A tyrosine is the only helical residue in an otherwise strand-and-loop site on the Hedgehog/Intein (Hint) domain-containing protein of Thioclava sp. SK-1. The binder was an antibody Fv, numbered sequentially along each chain. Nothing here was made or tested, so every structure and binding effect is a prediction.

Target: MQLAQDMVVLTGIAQGATVSTLEGDLPVEYLTPGDRVITRSGARVLRAVTVTQVEAPMIRVQAGSLGHGRPGQDLLLGSETRVLLRDWRAKALFGRDQVLIEVAMLKDGRYVAEVSAHTNMFSLHFDMPEVIYVDGVELEADPEITCS

Starting design: VH: QVQLQQSDAELVKPGASVKISCKASGYSSTRYYMHWAKQKPEQGLEWIGYIFPGSGSTKYNEKFKGKATLTADKSSSTAYMQLNSLTSEDSAVYFCKRSSLTHWGQGTTLTVSS VL: DIQMTQSPASLSVSVGETVTITCRASENADYLLAWYQQKQGKSPQLLVYAVEFLLDGVPSRFSGSGSGTQYSLKINSLQSEDFGSYYCQHNEGTSWTFGGGTRLEIK

Predicted starting complex, target first:
């Protein structure tokens, strides 16, 4: 069975999520190239936005389930989207002070769960790999628009 | 070049209403939040609320609900703040600010005096 | 809503001194904390965003730091143009909270 033959979106952020920018937190669907997005490296210029309408399984991270009220609302992500863990789970589960990990690896069936969704999925592209803030969760933006 | 031009200073009597304008130029005003803040003499800044001109969506600091009403005219790229039932406590400089961390209007001084 | 307690309220210092202004949040302020400078009669100007990053054009003598509920703005080797008022600001979603301000005066 080849899952890649279906329209499967493996990374991305669903419509309605908010991204931290120099303009404050903006819904991802309002971002345009040229916007200055806040990253762990400082503000970076958004180069491109890719939007795909999907009906597919995704990972829902329940509001507050990652500690300190994060995410600020339920967050719907592609299964291979990498989130930055910097709390006790990074050390306890992975032996590191922090780790980028695919959100699907955090599934517990309750707070981080696979759901079927019909939505627009957004990918944000920068000149360099960047970790951005989406509803307060640190996650890796898609690094390459032309990767094959 | 981004500019936010606010309306002129106002001198009004207690109980009146006033409408302060903020005209945006140099960018697409429908894609960014417009915030408003209050600063009394010798005091700090207070956030009043925002409007997102693209949708008309607003949010207010609870302290200013009923006092302030935020609107926007997309065709003129102008945001407005109406202040109702004015008292001397409303005497302040009022700023509009594009959601960007860098772009403020010049301020509008409101004096409420009998 | 998060409350921001800024200290000191005022400070008299000489050119060349180093100053630290602090801002304490009533709960975790997370990453969205900024510092502004305001000159008399002018609108505030951004210095530092996201705790530690200087806006382009801001002199390197300014630095921001902090995490959780404690944040600081440090000004090394004060210059005459640095006198004025300073504010911290927290941005939670699209809501803002300002600190009470610090007036920095020449001694």
């Amino acid at each position: 069975m080849q899952l890649a033959q279906d329209m499967v979106v493996l990374t991305g952020i669903a419509q309605g999520a908010t991204v931290s920018t120099l303009e404050g937190d903006l819904p991802v669907e309002y971002l345009t190239p040229g916007d200055r997005v806040i990253t762990r490296s400082g503000a970076r210029v958004l180069r491109a936005v890719t939007v795909t309408q999907v009906e597919a399984p995704m990972i829902r991270v329940q509001a507050g389930s990652l500690g300190h009220g994060r995410p600020g609302q339920d967050l719907l992500l592609g299964s291979e989207t990498r989130v930055l863990l910097r709390d006790w789970r990074a050390k306890a589960l992975f032996g590191r002070d922090q780790v980028l990990i695919e959100v699907a690896m955090l599934k517990d069936g309750r707070y981080v769960a696979e759901v079927s969704a019909h939505t627009n999925m957004f990918s944000l592209h920068f000149d360099m790999p960047e970790v951005i803030y989406v509803d307060g969760v640190e996650l890796e933006a898609d690094p390459e628009i032309t990767c094959s | 070049q981004v500019q936010l031009q606010q309306s002129d200073a106002e001198l009004v009597k207690p109980g009146a209403s006033v409408k302060i304008s903020c005209k945006a130029s140099g960018y697409s005003s429908t894609r960014y939040y417009m915030h408003w803040a209050k600063q009394k003499p010798e005091q700090g800044l207070e956030w009043i609320g925002y409007i997102f001109p693209g949708s008309g969506s607003t949010k207010y600091n609870e302290k200013f609900k009923g006092k302030a009403t935020l609107t926007a005219d997309k065709s003129s790229s102008t945001a407005y703040m109406q202040l109702n039932s004015l008292t001397s406590e409303d005497s302040a400089v009022y700023f509009c600010k594009r959601s960007s961390l860098t772009h403020w209007g010049q301020g509008t001084t409101l004096t409420v005096s009998s | 809503d998060i409350q921001m307690t800024q200290s000191p309220a005022s400070l008299s210092v000489s050119v060349g001194e180093t100053v630290t202004i602090t801002c304490r949040a009533s709960e975790n302020a997370d990453y969205l904390l900024a510092w502004y400078q305001q000159k008399q009669g002018k609108s505030p100007q951004l210095l530092v965003y996201a705790v530690e990053f200087l806006l382009d054009g801001v002199p390197s003598r300014f630095s921001g730091s902090g995490s959780g509920t404690q944040y600081s703005l440090k000004i090394n080797s004060l210059q005459s143009e640095d006198f004025g008022s300073y504010y911290c600001q927290h941005n939670e979603g699209t809501s803002w909270t300002f600190g009470g301000g610090t007036r920095l005066e020449i001694k």

## Round 1: CDR-H3 and the framework

From what the model said, heavy-chain Leu101Asp with light-chain Tyr49Trp likely diminished binding severely. Both original residues had packed against target Leu22, and Tyr49 also against target Gly42 and Ala43, hydrogen-bonding to the latter's backbone. The variant had no reliable pose; charge or extra bulk may have disrupted this nonpolar patch.

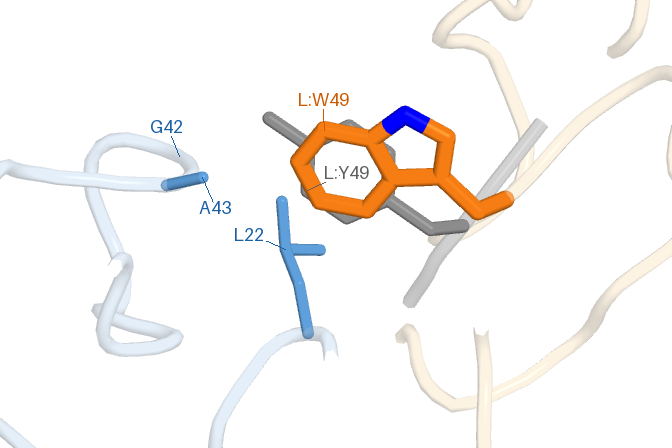
Light-chain Tyr49Trp beside target Leu22, Gly42 and Ala43, with the old side chain gray, the new orange and target residues blue. These views use one predicted model apiece and draw its polar contacts as dashes; the text counts only contacts that most of the models share.

## Round 2: two histidines

The model suggested that heavy-chain Arg31His with light-chain Asn91His left affinity lower than before. His31 traded a faint contact with target Thr32 for packing on target Tyr30, while His91, like the asparagine, only grazed the target. These contacts did not explain the loss.

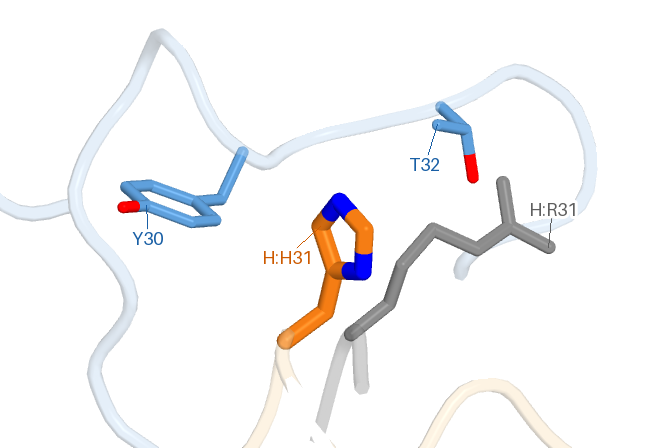
Heavy-chain Arg31His with target Tyr30 and Thr32.

## Round 3: position 31 in both chains

For heavy-chain Arg31Gln with light-chain Tyr31Glu, the predicted outcome was a large loss of affinity. Gln31 made only glancing contacts. Glu31 formed salt bridges with target Arg40 and Arg86, but gave up the tyrosine's packing on target Tyr133 and lay near target Glu138. Lost aromatic packing and charge repulsion may have outweighed the new bridges.

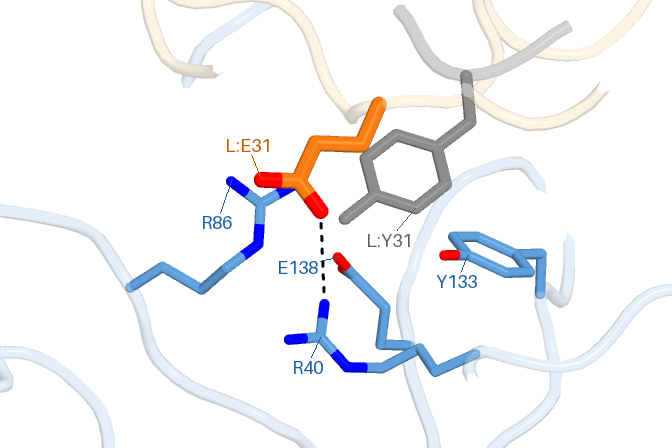
Light-chain Tyr31Glu with target Arg40, Arg86, Tyr133 and Glu138.

## Round 4: CDR-H2 and CDR-L3

With heavy-chain Phe52Tyr and light-chain Gly93Arg, modelled affinity fell below the running best. Arg93 packed against target Thr18 and Asp25, where glycine had hardly reached, but formed no salt bridge. Tyr52 lost most of the phenylalanine's contact with target Tyr30, perhaps the costlier change.

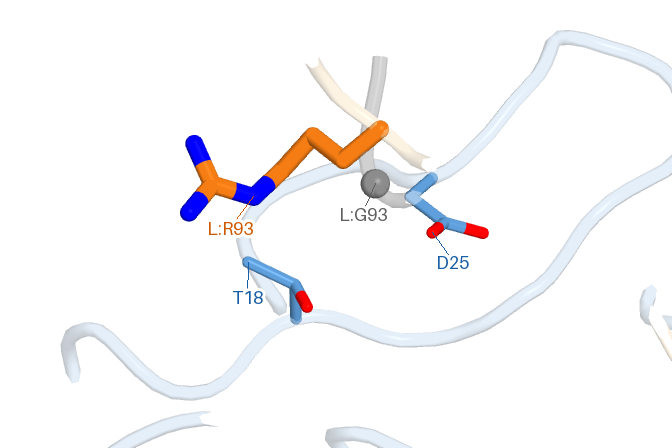
Light-chain Gly93Arg with target Thr18 and Asp25.

## Round 5: both CDR3 loops

If heavy-chain Ser99Gly and light-chain Gly93Asn were made, binding would probably be improved, and both were carried forward. Gly99 gave up the serine's packing and backbone hydrogen bond to target Glu23, while Asn93 only brushed target Asp25 and Gly72. The contacts offered no clear reason, though glycine may have let CDR-H3 settle more easily.

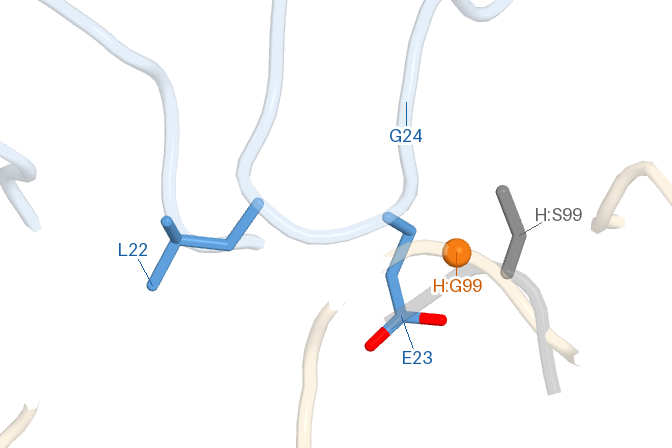
Heavy-chain Ser99Gly with target Leu22, Glu23 and Gly24.

## Round 6: CDR-H1 and CDR-H3

According to the prediction, heavy-chain Tyr32Ile with Gly99Phe made the binder much worse at holding the target. Tyr32 had packed on target Glu23 and Leu26 and hydrogen-bonded to target Asp35; isoleucine, shorter and without a hydroxyl, kept no stable contact. Phe99 added packing along target Glu23, Gly24 and Asp25, but this acidic stretch may have been a poor match for its ring.

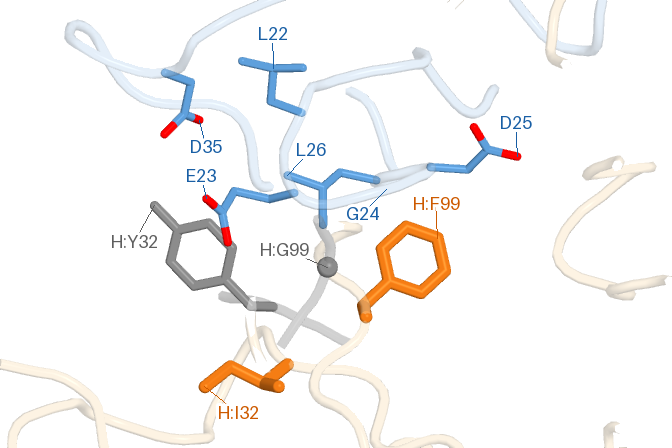
Heavy-chain Gly99Phe and Tyr32Ile with target Glu23, Gly24, Asp25, Leu26 and Asp35.

## Round 7: around CDR-L2

Light-chain Tyr49Ile with Phe53Gln likely weakened binding sharply, the model indicated. Tyr49 had covered target Leu22, Gly42 and Ala43, and Phe53 target Ser41 and Gly42. Without them, no dependable pose emerged. Flat rings can lie close against small residues, which may explain why this loop suited them.

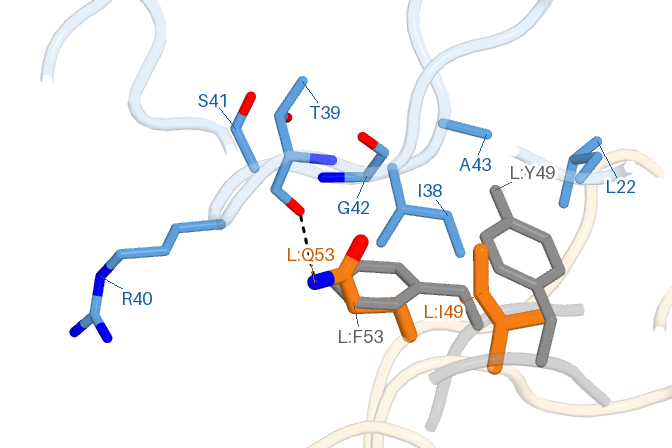
Light-chain Tyr49Ile and Phe53Gln with target Leu22 and the stretch from Ile38 to Ala43.

## Round 8: valine and lysine

The model suggested that heavy-chain Ser100Val with light-chain Asn91Lys lowered affinity. Lys91 replaced a hydrogen bond to target Asp25 with a salt bridge. Ser100 had skimmed target Leu22, Glu23 and Gly24, whereas valine skimmed only Gly24. Branching may have fitted poorly, or the bridge may not have repaid the cost of stripping water from its charges.

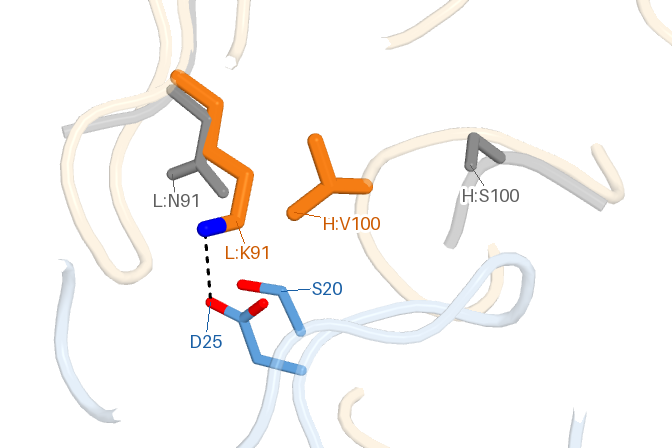
Heavy-chain Ser100Val and light-chain Asn91Lys with target Ser20 and Asp25, the old binder laid onto the new pose.

## Round 9: two aspartates

For heavy-chain Tyr32Asp with light-chain Tyr49Asp, the prediction was a steep loss of affinity. No pose could be trusted. The substitutions removed two well-packed rings and presumably put one negative charge near target Glu23 and Asp35, and another against nonpolar target Leu22.

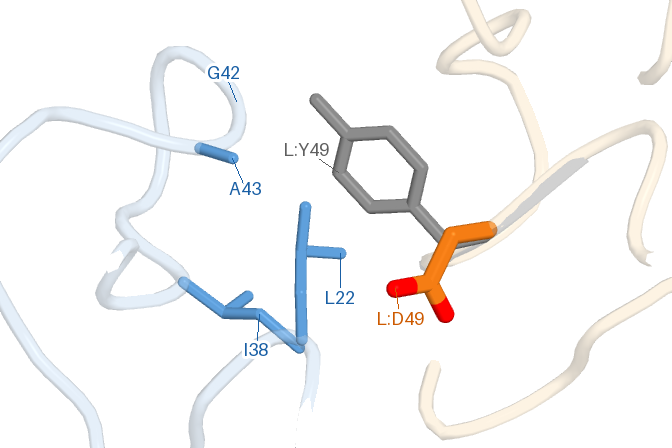
Light-chain Tyr49Asp with target Leu22, Ile38, Gly42 and Ala43, the variant laid onto the earlier design's pose.

## Round 10: CDR-H1 and CDR-L3

With heavy-chain Arg31Lys and light-chain Thr94Asn, computed affinity improved over the running best, and both were kept. Arg31 had hydrogen-bonded to the backbone of target Tyr30 and packed on target Thr32. Lysine instead hydrogen-bonded to Thr32 and formed a salt bridge with target Asp35, a plausible source of the gain. Asn94 stayed against target Asp25, now bonding to its backbone, and light-chain Asn93 gained a hydrogen bond to the same aspartate.

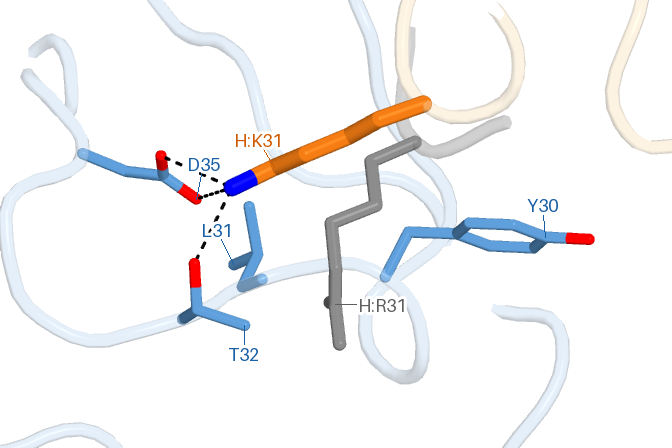
Heavy-chain Arg31Lys with target Tyr30, Leu31, Thr32 and Asp35.

## Round 11: two threonines

If heavy-chain Ser100Thr and light-chain Tyr49Thr were made, binding would probably be badly compromised. Thr100 exchanged the serine's hydrogen bond to the backbone of target Gly24 for packing and a backbone hydrogen bond with target Leu22. Thr49 still touched Leu22 but lost target Gly42 and Ala43, apparently too short to span the patch.

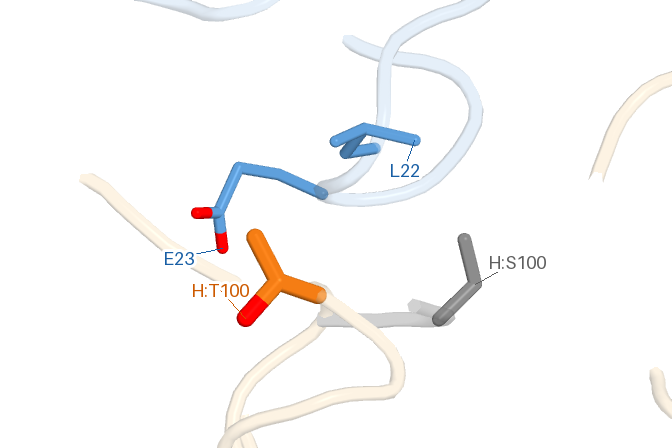
Heavy-chain Ser100Thr with target Leu22 and Glu23, the old binder laid onto the new pose.

## Round 12: neighbours in CDR-H3

According to the prediction, heavy-chain Gly99Ala with Ser100Thr made the binder worse at holding the target. Ala99 packed on target Glu23, which glycine had only grazed. Thr100 again moved from target Gly24 to Leu22, and heavy-chain Leu101 lost its own packing there, suggesting that added bulk displaced the loop. The milder loss than in round 11 hinted that light-chain Tyr49 mattered.

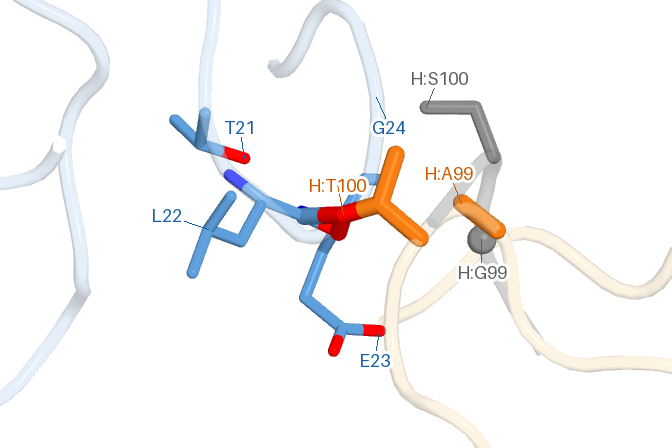
Heavy-chain Ser100Thr and Gly99Ala with target Thr21, Leu22, Glu23 and Gly24.

## Round 13: valine and methionine

From what the model said, heavy-chain Gly54Val with light-chain Trp96Met likely enhanced binding, and this became the running best. Val54 supplied nonpolar packing on target Tyr30, which glycine had scarcely reached. Heavy-chain Lys31 also packed on that ring, and heavy-chain Thr102 gained a hydrogen bond to the backbone of target Leu22. Neither residue at light-chain position 96 held a steady target contact, so any effect there was probably indirect.

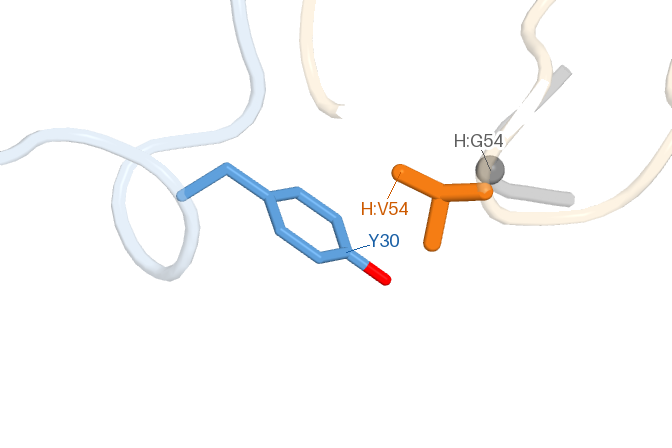
Heavy-chain Gly54Val with target Tyr30.

## Round 14: within CDR-H2

The model suggested that heavy-chain Phe52Trp with Val54Ala left affinity about where it was, and the running best stood. Trp52 kept the contact with target Tyr30 while swapping target Pro27 for Leu26. Ala54 lost the valine's packing on Tyr30, so the larger ring may have offset the smaller neighbour.

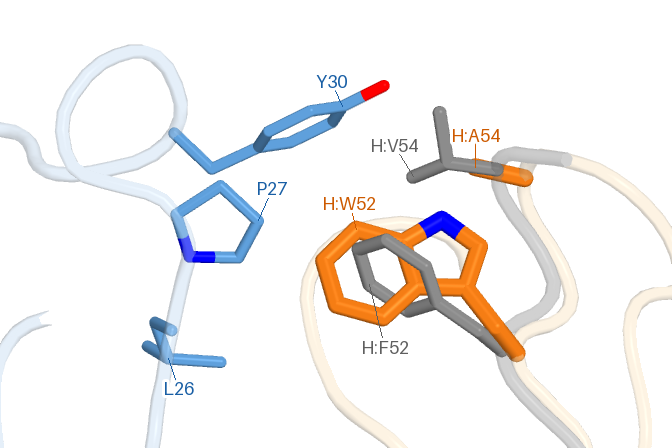
Heavy-chain Phe52Trp and Val54Ala with target Leu26, Pro27 and Tyr30.

## Round 15: CDR-H3 and CDR-L1

For heavy-chain Thr102Glu with light-chain Asp30Tyr, the predicted outcome was essentially no change in affinity, and neither was kept. Glu102 traded hydrogen bonds to target Leu22 and Glu23 for a salt bridge with target Arg36, at the price of like charge near Glu23. Light-chain Tyr30 gave up salt bridges to target Arg70 and Arg86 but packed on and hydrogen-bonded to target His68. Gains and losses seemed to cancel.

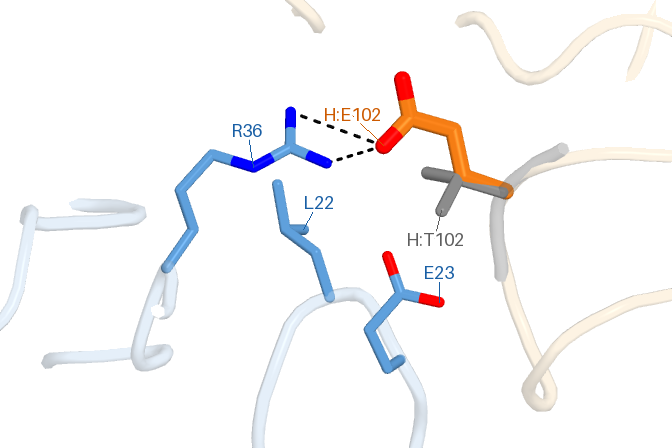
Heavy-chain Thr102Glu with target Leu22, Glu23 and Arg36.

## What the predictions favor

The round 13 design was the best overall, with a confidently modelled interface and far better predicted binding than the start. It carried heavy-chain Arg31Lys, Gly54Val and Ser99Gly, and light-chain Gly93Asn, Thr94Asn and Trp96Met.

Final design: VH: QVQLQQSDAELVKPGASVKISCKASGYSSTKYYMHWAKQKPEQGLEWIGYIFPVSGSTKYNEKFKGKATLTADKSSSTAYMQLNSLTSEDSAVYFCKRGSLTHWGQGTTLTVSS VL: DIQMTQSPASLSVSVGETVTITCRASENADYLLAWYQQKQGKSPQLLVYAVEFLLDGVPSRFSGSGSGTQYSLKINSLQSEDFGSYYCQHNENNSMTFGGGTRLEIK

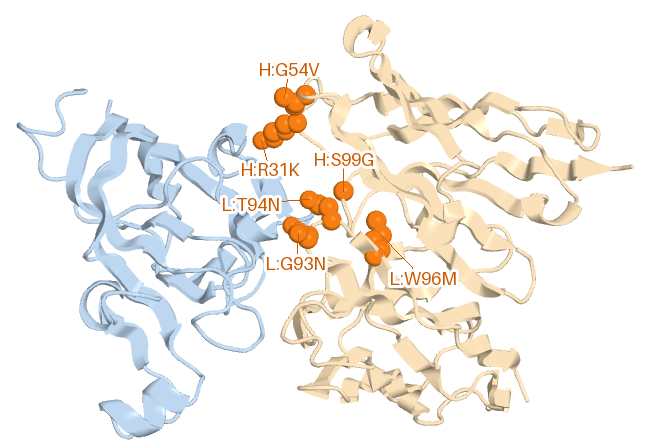
The final complex, with the target pale blue, the binder pale orange and side chains that differ from the start as orange spheres.

Substitutions came in pairs, so individual roles remain inferences. The predictions favor aromatic and nonpolar cover from target Leu22 across to Ser41, Gly42 and Ala43, supplied by light-chain Tyr49 and Phe53 and heavy-chain Leu101. They also favor light-chain Tyr31 against target Tyr133, and hydrophobic side chains at heavy-chain 52 and 54 against target Tyr30.

The target's acidic residues suit positive charges and hydrogen-bond donors: heavy-chain Lys31 and Tyr32 at Asp35, heavy-chain Arg98 at Glu23, and light-chain Asn93 and Asn94 at Asp25. The predictions favor keeping heavy-chain 99 and 100 small, as glycine and serine. They argue against replacing the interface tyrosines, putting acids against target Leu22, or giving up aromatic packing for a salt bridge.